The surface that the binder covers is a patch of helix, strand and connecting loop on a BLUF domain-containing protein from Sphingomonas. The binder is a nanobody (VHH) of 114 residues, numbered sequentially rather than by an antibody scheme. No design here has been made or tested, and all structures and binding effects are computed.

Target sequence: MELKSLTYTSWAAPGMTSEQLSAILSSARTNNPLDGISGLLIFNGVAFMQVLEGAGSAIDDLAGRLVADTRHSNMSIRDERPIDRRSFPDWAMAYLELEAGEFIGDAEVERALRRDLPDSLRNVMLGLVHNLSPH

Starting binder sequence: QVQLVESGGGLVQAEGSLRLSCLVSGDIPDNYILGWYRQAPGKQREFVARILSNDDTYYADSVRGRFTISKDNSKKTLYLQMGSLQPEDTAVYYCRLLDGKSYWGQGTQVTVSS

The two are predicted to dock like this:
């Protein structure tokens, strides 16, 4: 089985509430294990960045659902590549919030990012953090 | 109710060019991904290129710089301009639409002779 990683950015729909965000995370955490998908979602109050890992067909199908999802817009694929191993193997969907230049969220996810993030993904994240203004 | 029909395949010499077309018929929502995939003899189908409804594009490394994906919204047509073709590009090329559902065309054969 060939694993793939896909990273995209998008703008959250106007008026995104914490209830809607919780529903997004709950749905991903319920459905992603069924499709063999793991990943990370970052939200800064206005924009999303998401990394998805799984079989190529599962990632393609999810990307199609995401492009049609009205809870965000202007989806842009920033990176897509075959991978030998997952960066987020233990998380159906890890979540971090970016506030004032700091990641806020699950401590285990934060430690994993500081310790083990592949350089290629780190470079994409750093570039996107600079370009995803909180305002 | 969405149908995809590829055309433009054929036999071409190495270093040659071809332009593939994919006519999309039926109702398409405002947000989607259109793409080209290919399957060489004895291999799994692989991604070639995609274009989103907002015109954002992404290419497989093996074709970056040689192939150009584009679309014409008024003609409901997806294109793949293939340049600098090599025998390794020989495959059946498939058009795909992702709009919450997945639709495939029937494919068009591209054969690159040395």
């Amino acid at each position: 089985m060939e694993l793939k990683s896909l990273t995209y950015t998008s703008w959250a729909a106007p008026g995104m509430t914490s209830e809607q965000l919780s529903a997004i995370l709950s749905s991903a955490r319920t459905n992603n294990p069924l499709d063999g998908i793991s990943g990370l979602l970052i939200f800064n109050g206005v924009a999303f960045m998401q990394v998805l890992e799984g079989a190529g067909s599962a990632i393609d199908d999810l990307a199609g659902r995401l492009v049609a999802d009205t809870r965000h817009s202007n989806m842009s694929i920033r990176d897509e590549r075959p991978i030998d191993r997952r960066s987020f193997p233990d998380w159906a969907m890890a979540y971090l919030e970016l506030e004032a230049g700091e990641f806020i969220g699950d401590a285990e996810v934060e430690r994993a990012l500081r310790r083990d993030l592949p350089d290629s993904l780190r470079n994409v994240m750093l570039g996107l953090v600079h370009n995803l203004s909180p305002h | 109710q969405v149908q995809l029909v590829e055309s433009g395949g054929g036999l071409v010499q190495a270093e040659g060019s071809l332009r593939l077309s994919c006519l999309v018929s039926g109702d398409i929502p405002d947000n989607y991904i259109l793409g080209w995939y290919r399957q060489a003899p004895g291999k799994q189908r692989e991604f070639v290129a995609r274009i989103l409804s907002n015109d954002d594009t992404y290419y497989a490394d093996s074709v970056r710089g040689r192939f150009t994906i584009s679309k014409d919204n008024s003609k409901k047509t997806l294109y793949l301009q293939m340049g600098s073709l090599q025998p390794e590009d020989t495959a059946v090329y498939y058009c795909r639409l992702l709009d919450g559902k997945s639709y495939w065309g029937q494919g068009t054969q591209v054969t690159v002779s040395s």

Each design is compared with the parent sequence, meaning the best one so far. The starting binder has no reliably modelled position on the target.

## Design 1: G100R

Introducing G100R into CDR3 lowers the binder's predicted affinity. Flexible glycine gives way to a long, cationic side chain, but neither version docks reliably, so contacts cannot explain the loss. Gly100 stays.

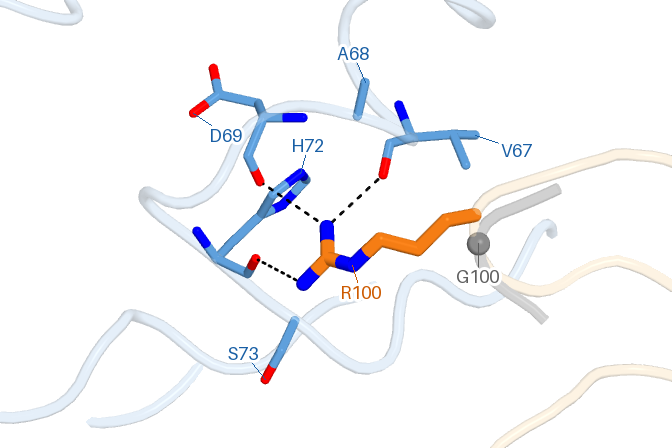
G100R near target Val67, Ala68 and Asp69, with the old binder laid onto the new pose, the old side chain gray, the new one orange and target residues blue. Here and below, any dashes link polar atoms that lie close in one sampled model; the text goes by what most predictions agree on, which may be fewer bonds.

## Design 2: I33F

With I33F in CDR1, binding is expected to decrease. The aromatic ring keeps the position hydrophobic while adding bulk, and the binder's placement remains uncertain. The parent keeps Ile33.

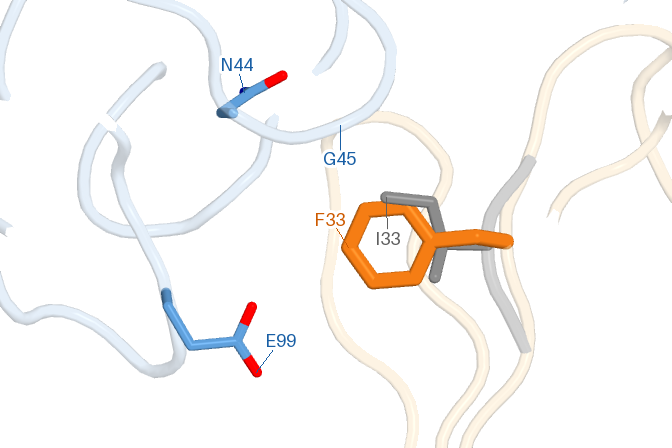
I33F near target Asn44, Gly45 and Glu99, with the old binder laid onto the new pose.

## Design 3: L52R

The prediction is that L52R, in CDR2, weakens binding. Arginine brings charge and hydrogen-bond donors, yet no dependable interface emerges to account for the result. The mutation is dropped.

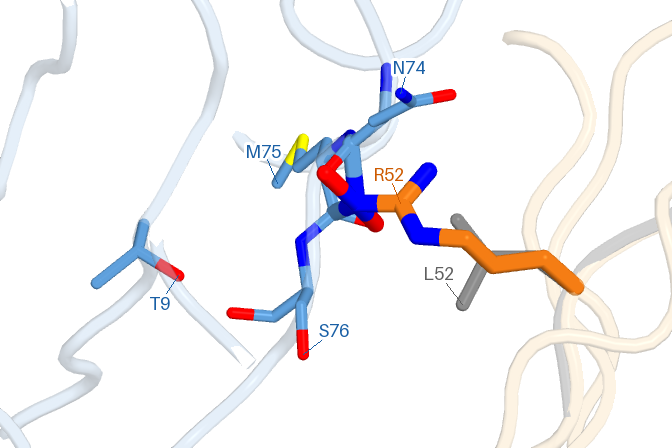
L52R near target Asn74, Met75 and Ser76, with the old binder laid onto the new pose.

## Design 4: R96Y

Introducing R96Y into CDR3 reduces the computed affinity. A positive charge is exchanged for a neutral aromatic group, and with the complex still poorly defined, no particular contact can be blamed. Arg96 is retained.

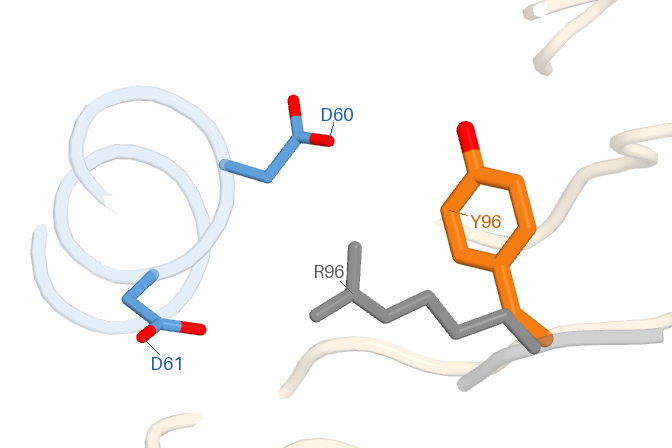
R96Y with target Asp60 and Asp61.

## Design 5: L52N

Once L52N is placed in CDR2, binding is expected to increase greatly. The binder now adopts a defined pose, in which Asn52 hydrogen-bonds to target Asn74 and Ser76 and to the backbone of Met75. A short amide that both donates and accepts hydrogen bonds probably suits this loop-to-strand junction better than nonpolar leucine or long, charged arginine. This design becomes the parent sequence.

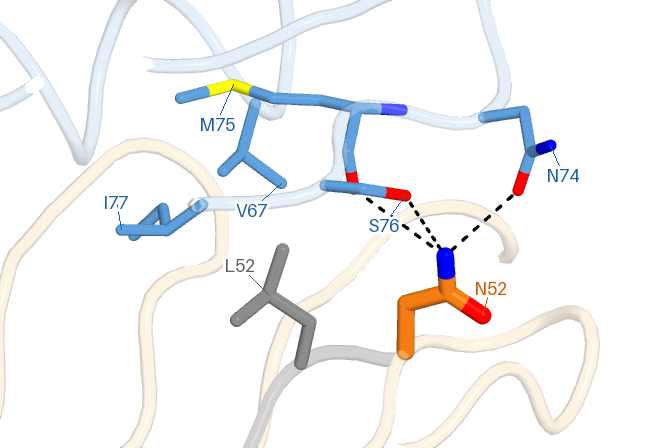
L52N with target Asn74, Met75, Ser76 and Ile77.

## Design 6: D99S

Modelling suggests that D99S, in CDR3, strengthens binding. Asp99 only grazes Gly64, Val67 and Ala68 on the target helix, and Ser99 grazes Gly64 alone. Next door, binder Gly100 gains a main-chain hydrogen bond with the backbone of target Arg65. A small, neutral residue may let the loop settle against this uncharged stretch of helix more easily than a carboxylate does. D99S is carried forward.

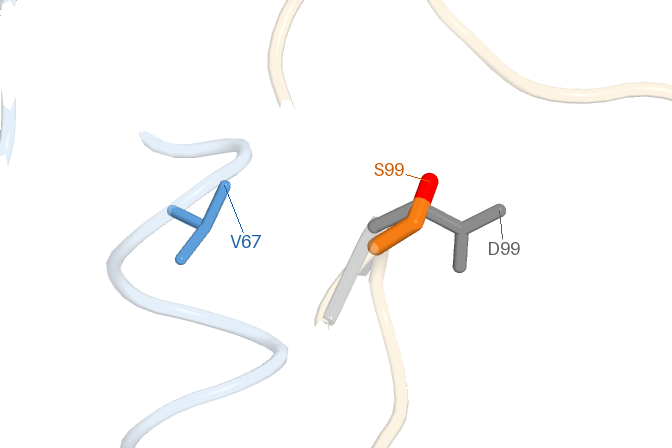
D99S with target Val67.

## Design 7: N54D

Introducing N54D into CDR2 leaves predicted affinity about the same. Asn54 hydrogen-bonds to target Asn74, whereas aspartate, whose side chain cannot donate a hydrogen bond, only brushes it. The bond between binder Gly100 and target Arg65 also disappears, suggesting that neither link is essential. The parent is unchanged.

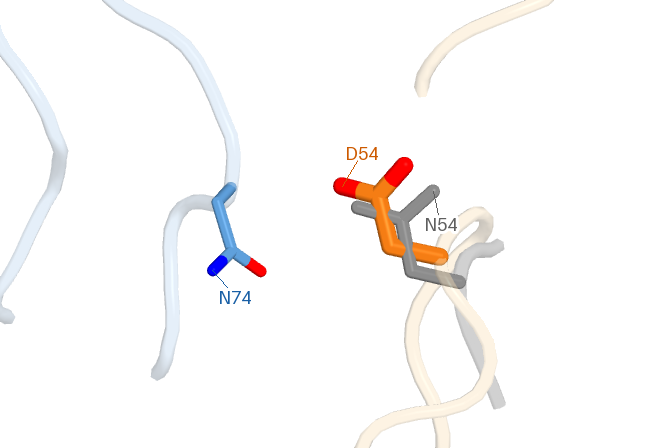
N54D with target Asn74.

## Design 8: D56T

For the CDR2 variant D56T, binding is expected to stay roughly level with the parent. Asp56 lies against the target's C-terminal His135 and hydrogen-bonds to it, while Thr56 finds no lasting partner. Binder Asn52 and Asn54 also lose their bonds to target Asn74, and binder Tyr58 leaves target Arg78. These contacts appear to contribute little, perhaps because some are exposed to water. Asp56 stays.

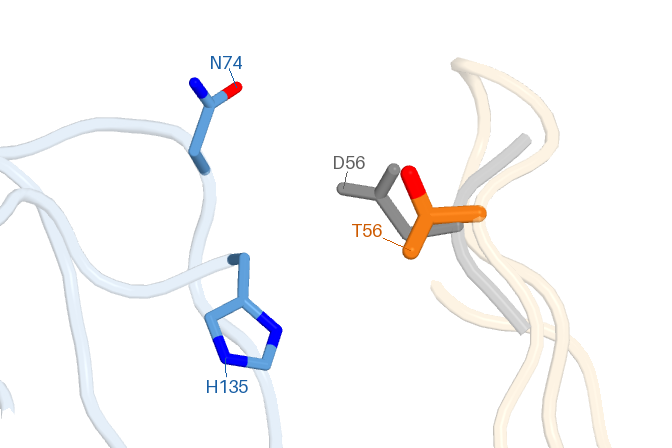
D56T with target Asn74 and His135.

## Design 9: G100F

The prediction is that G100F, in CDR3, weakens binding severely. Gly100 forms backbone-to-backbone hydrogen bonds with target Gly64 and Arg65, and with phenylalanine the defined pose is lost. Such a close approach to the helix probably needs glycine's small size or flexibility, which would also fit the earlier result with arginine. The mutation is discarded.

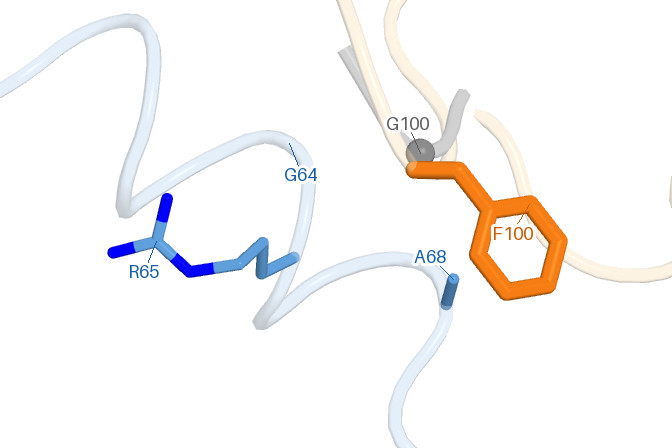
G100F with target Gly64, Arg65 and Ala68.

## Design 10: N31W

Introducing N31W into CDR1 sharply lowers predicted affinity. Asn31 makes only glancing contact with target Val67, and the tryptophan variant no longer docks reliably. The indole may be too large for this spot or may reshape the loop, though no clash is established. The parent keeps Asn31.

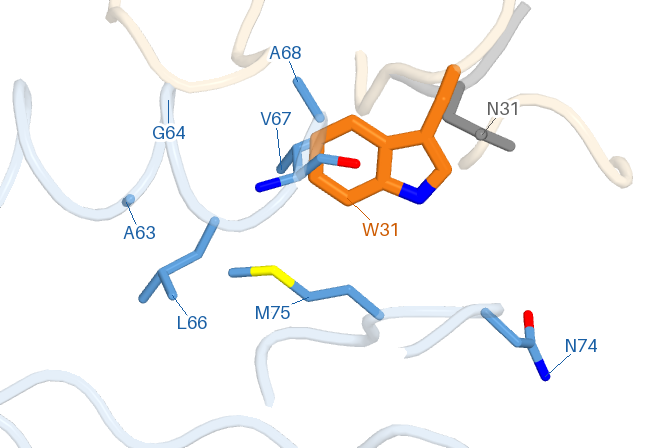
N31W near target Gly64, Val67 and Asn74, with the variant laid onto the earlier design's pose.

## Design 11: Y32F

With Y32F in CDR1, binding is expected to remain about level. Tyrosine and phenylalanine both just skim target Val67, so the hydroxyl seems to have no important role at the interface. Tyr32 is retained.

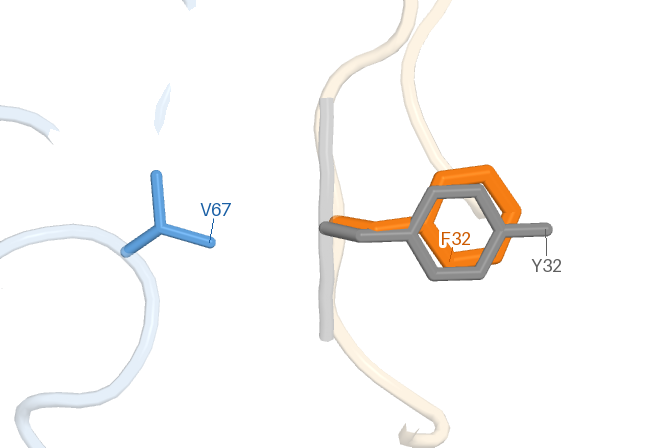
Y32F with target Val67.

## Design 12: S102A

The calculation indicates that S102A, in CDR3, strengthens binding substantially. Like serine, Ala102 rests against target Asp60, and its backbone now hydrogen-bonds to target Asp61. Binder framework residue Trp104 also gains a hydrogen bond to Asp60. Elsewhere, binder Ile33, Asn52 and Tyr58 lose contacts with target Met75, Asn74 and Arg78, respectively. The binder may be shifting toward the acidic part of the helix, although the contacts do not clearly explain so large a gain. This design is the new parent.

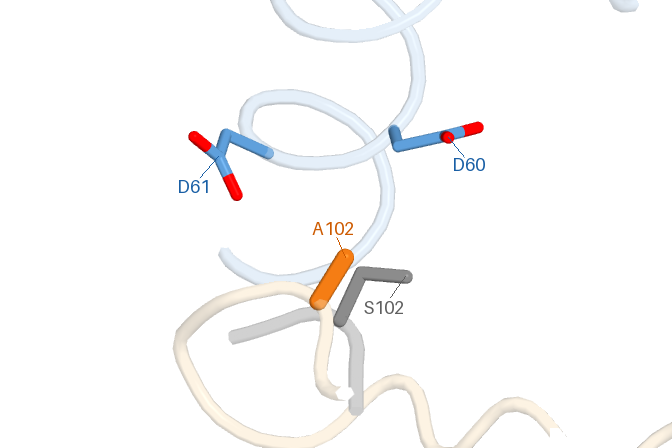
S102A with target Asp60 and Asp61.

## Design 13: A102N

Introducing A102N into CDR3 keeps predicted affinity roughly unchanged. Asn102 still sits against target Asp60, but the backbone bond to Asp61 and the link from binder Trp104 to Asp60 are gone. In exchange, binder Ile33 returns to target Met75, and binder Asn52 gains bonds to target Asn74 and Ser76. The changes may offset each other, and a polar residue appears tolerable here. Ala102 stays.

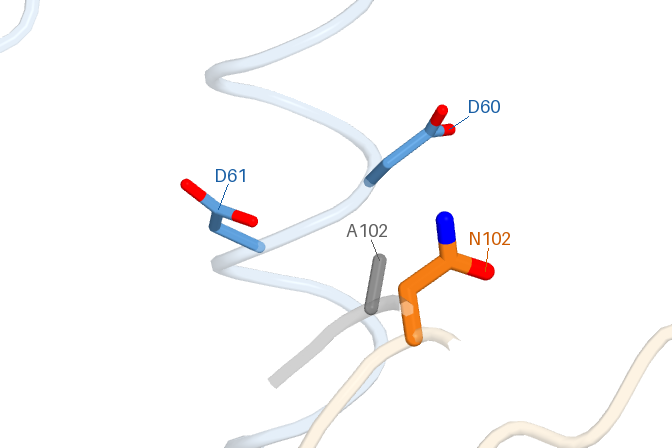
A102N with target Asp60 and Asp61.

## Design 14: R50P

Once R50P is placed in CDR2, binding is expected to increase. Arg50 lies against target Ile77, hydrogen-bonds to its backbone and forms a salt bridge with target Glu80. Proline keeps only the nonpolar contact with Ile77. Binder Phe47 now meets Glu80, Ile33 meets Met75 and Asn52 bonds to Asn74, while hydrogen bonds from binder Tyr58 to target Ser76 and from Ala102 to Asp61 are lost. A compact ring may let neighbouring residues fit more closely, and it avoids the cost of stripping water from a charged group. R50P is carried forward.

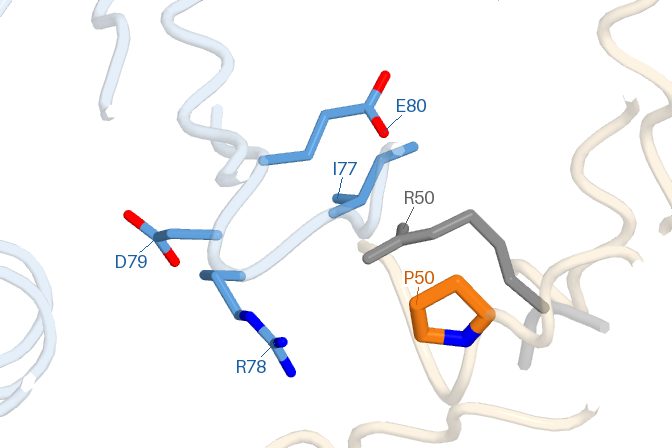
R50P with target Ile77, Arg78 and Glu80.

## Design 15: A102S

The prediction is that A102S, which restores the original CDR3 residue, leaves binding essentially unchanged. Both residues contact target Asp60. Binder Trp104 loses its bond to Asp60, and binder Tyr58 gains contact with target Val124. Alanine's earlier advantage therefore seems to depend on the surrounding sequence, which now includes Pro50. The parent is kept.

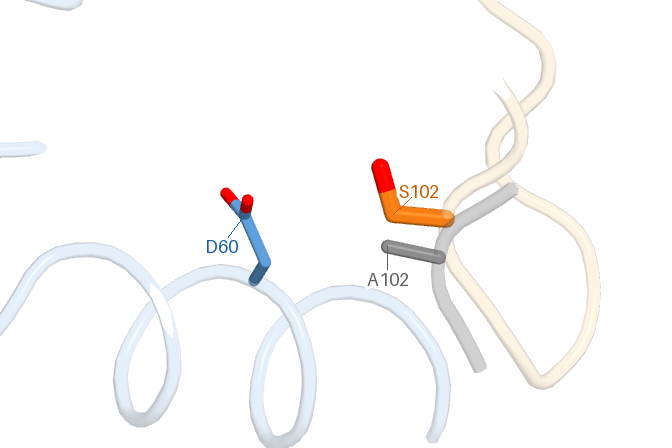
A102S with target Asp60.

## What the target wants from a binder

Design 14 is the best overall, combining L52N, D99S, S102A and R50P. It is predicted to bind far better than the starting nanobody, through a confidently modelled interface.

Final binder sequence: QVQLVESGGGLVQAEGSLRLSCLVSGDIPDNYILGWYRQAPGKQREFVAPINSNDDTYYADSVRGRFTISKDNSKKTLYLQMGSLQPEDTAVYYCRLLSGKAYWGQGTQVTVSS

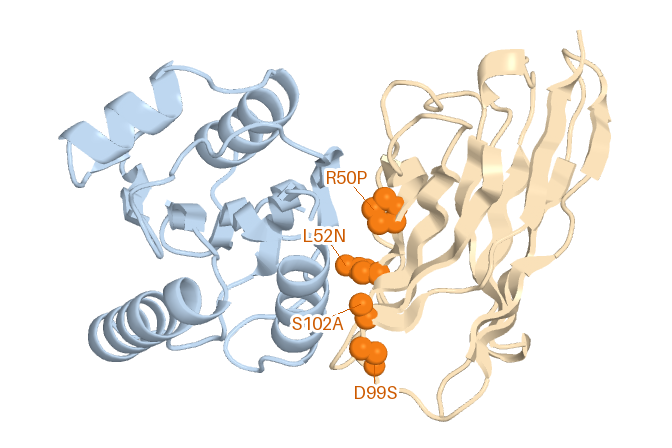
The whole final complex, with the target pale blue, the binder pale orange and side chains that differ from the start shown as orange spheres.

The predictions favor a short, neutral hydrogen-bonding side chain at binder position 52, facing target residues Asn74 to Ser76. Beside it they favor compact nonpolar packing: binder Ile33 covers target Val67, Met75 and Ile77, and Pro50 adds to the contact with Ile77.

Along the target helix, binder Leu98 lies against Ala63, Gly64 and Val67, and Gly100 bonds to the backbone of Gly64. Small residues are favored here, with serine at 99 and glycine at 100. Alanine serves at 102, though serine does about as well once Pro50 is present.

The target's acidic residues find charged and polar partners. Binder Arg96 forms salt bridges with Asp60 and Glu80, despite the like charge of target Lys4 nearby. From the binder framework, Trp104 hydrogen-bonds to Asp60, Tyr37 to Glu80 and Gln44 to Glu2, though these residues were not varied.

The predictions disfavor bulky residues at binder positions 31 and 100. On the weaker evidence of designs without a defined pose, they also disfavor phenylalanine at 33, arginine at 52 and tyrosine at 96. Positions 32, 54 and 56 tolerate the modest changes tried, and even a salt bridge, as at position 50, can be worth trading for what appears to be a better fit.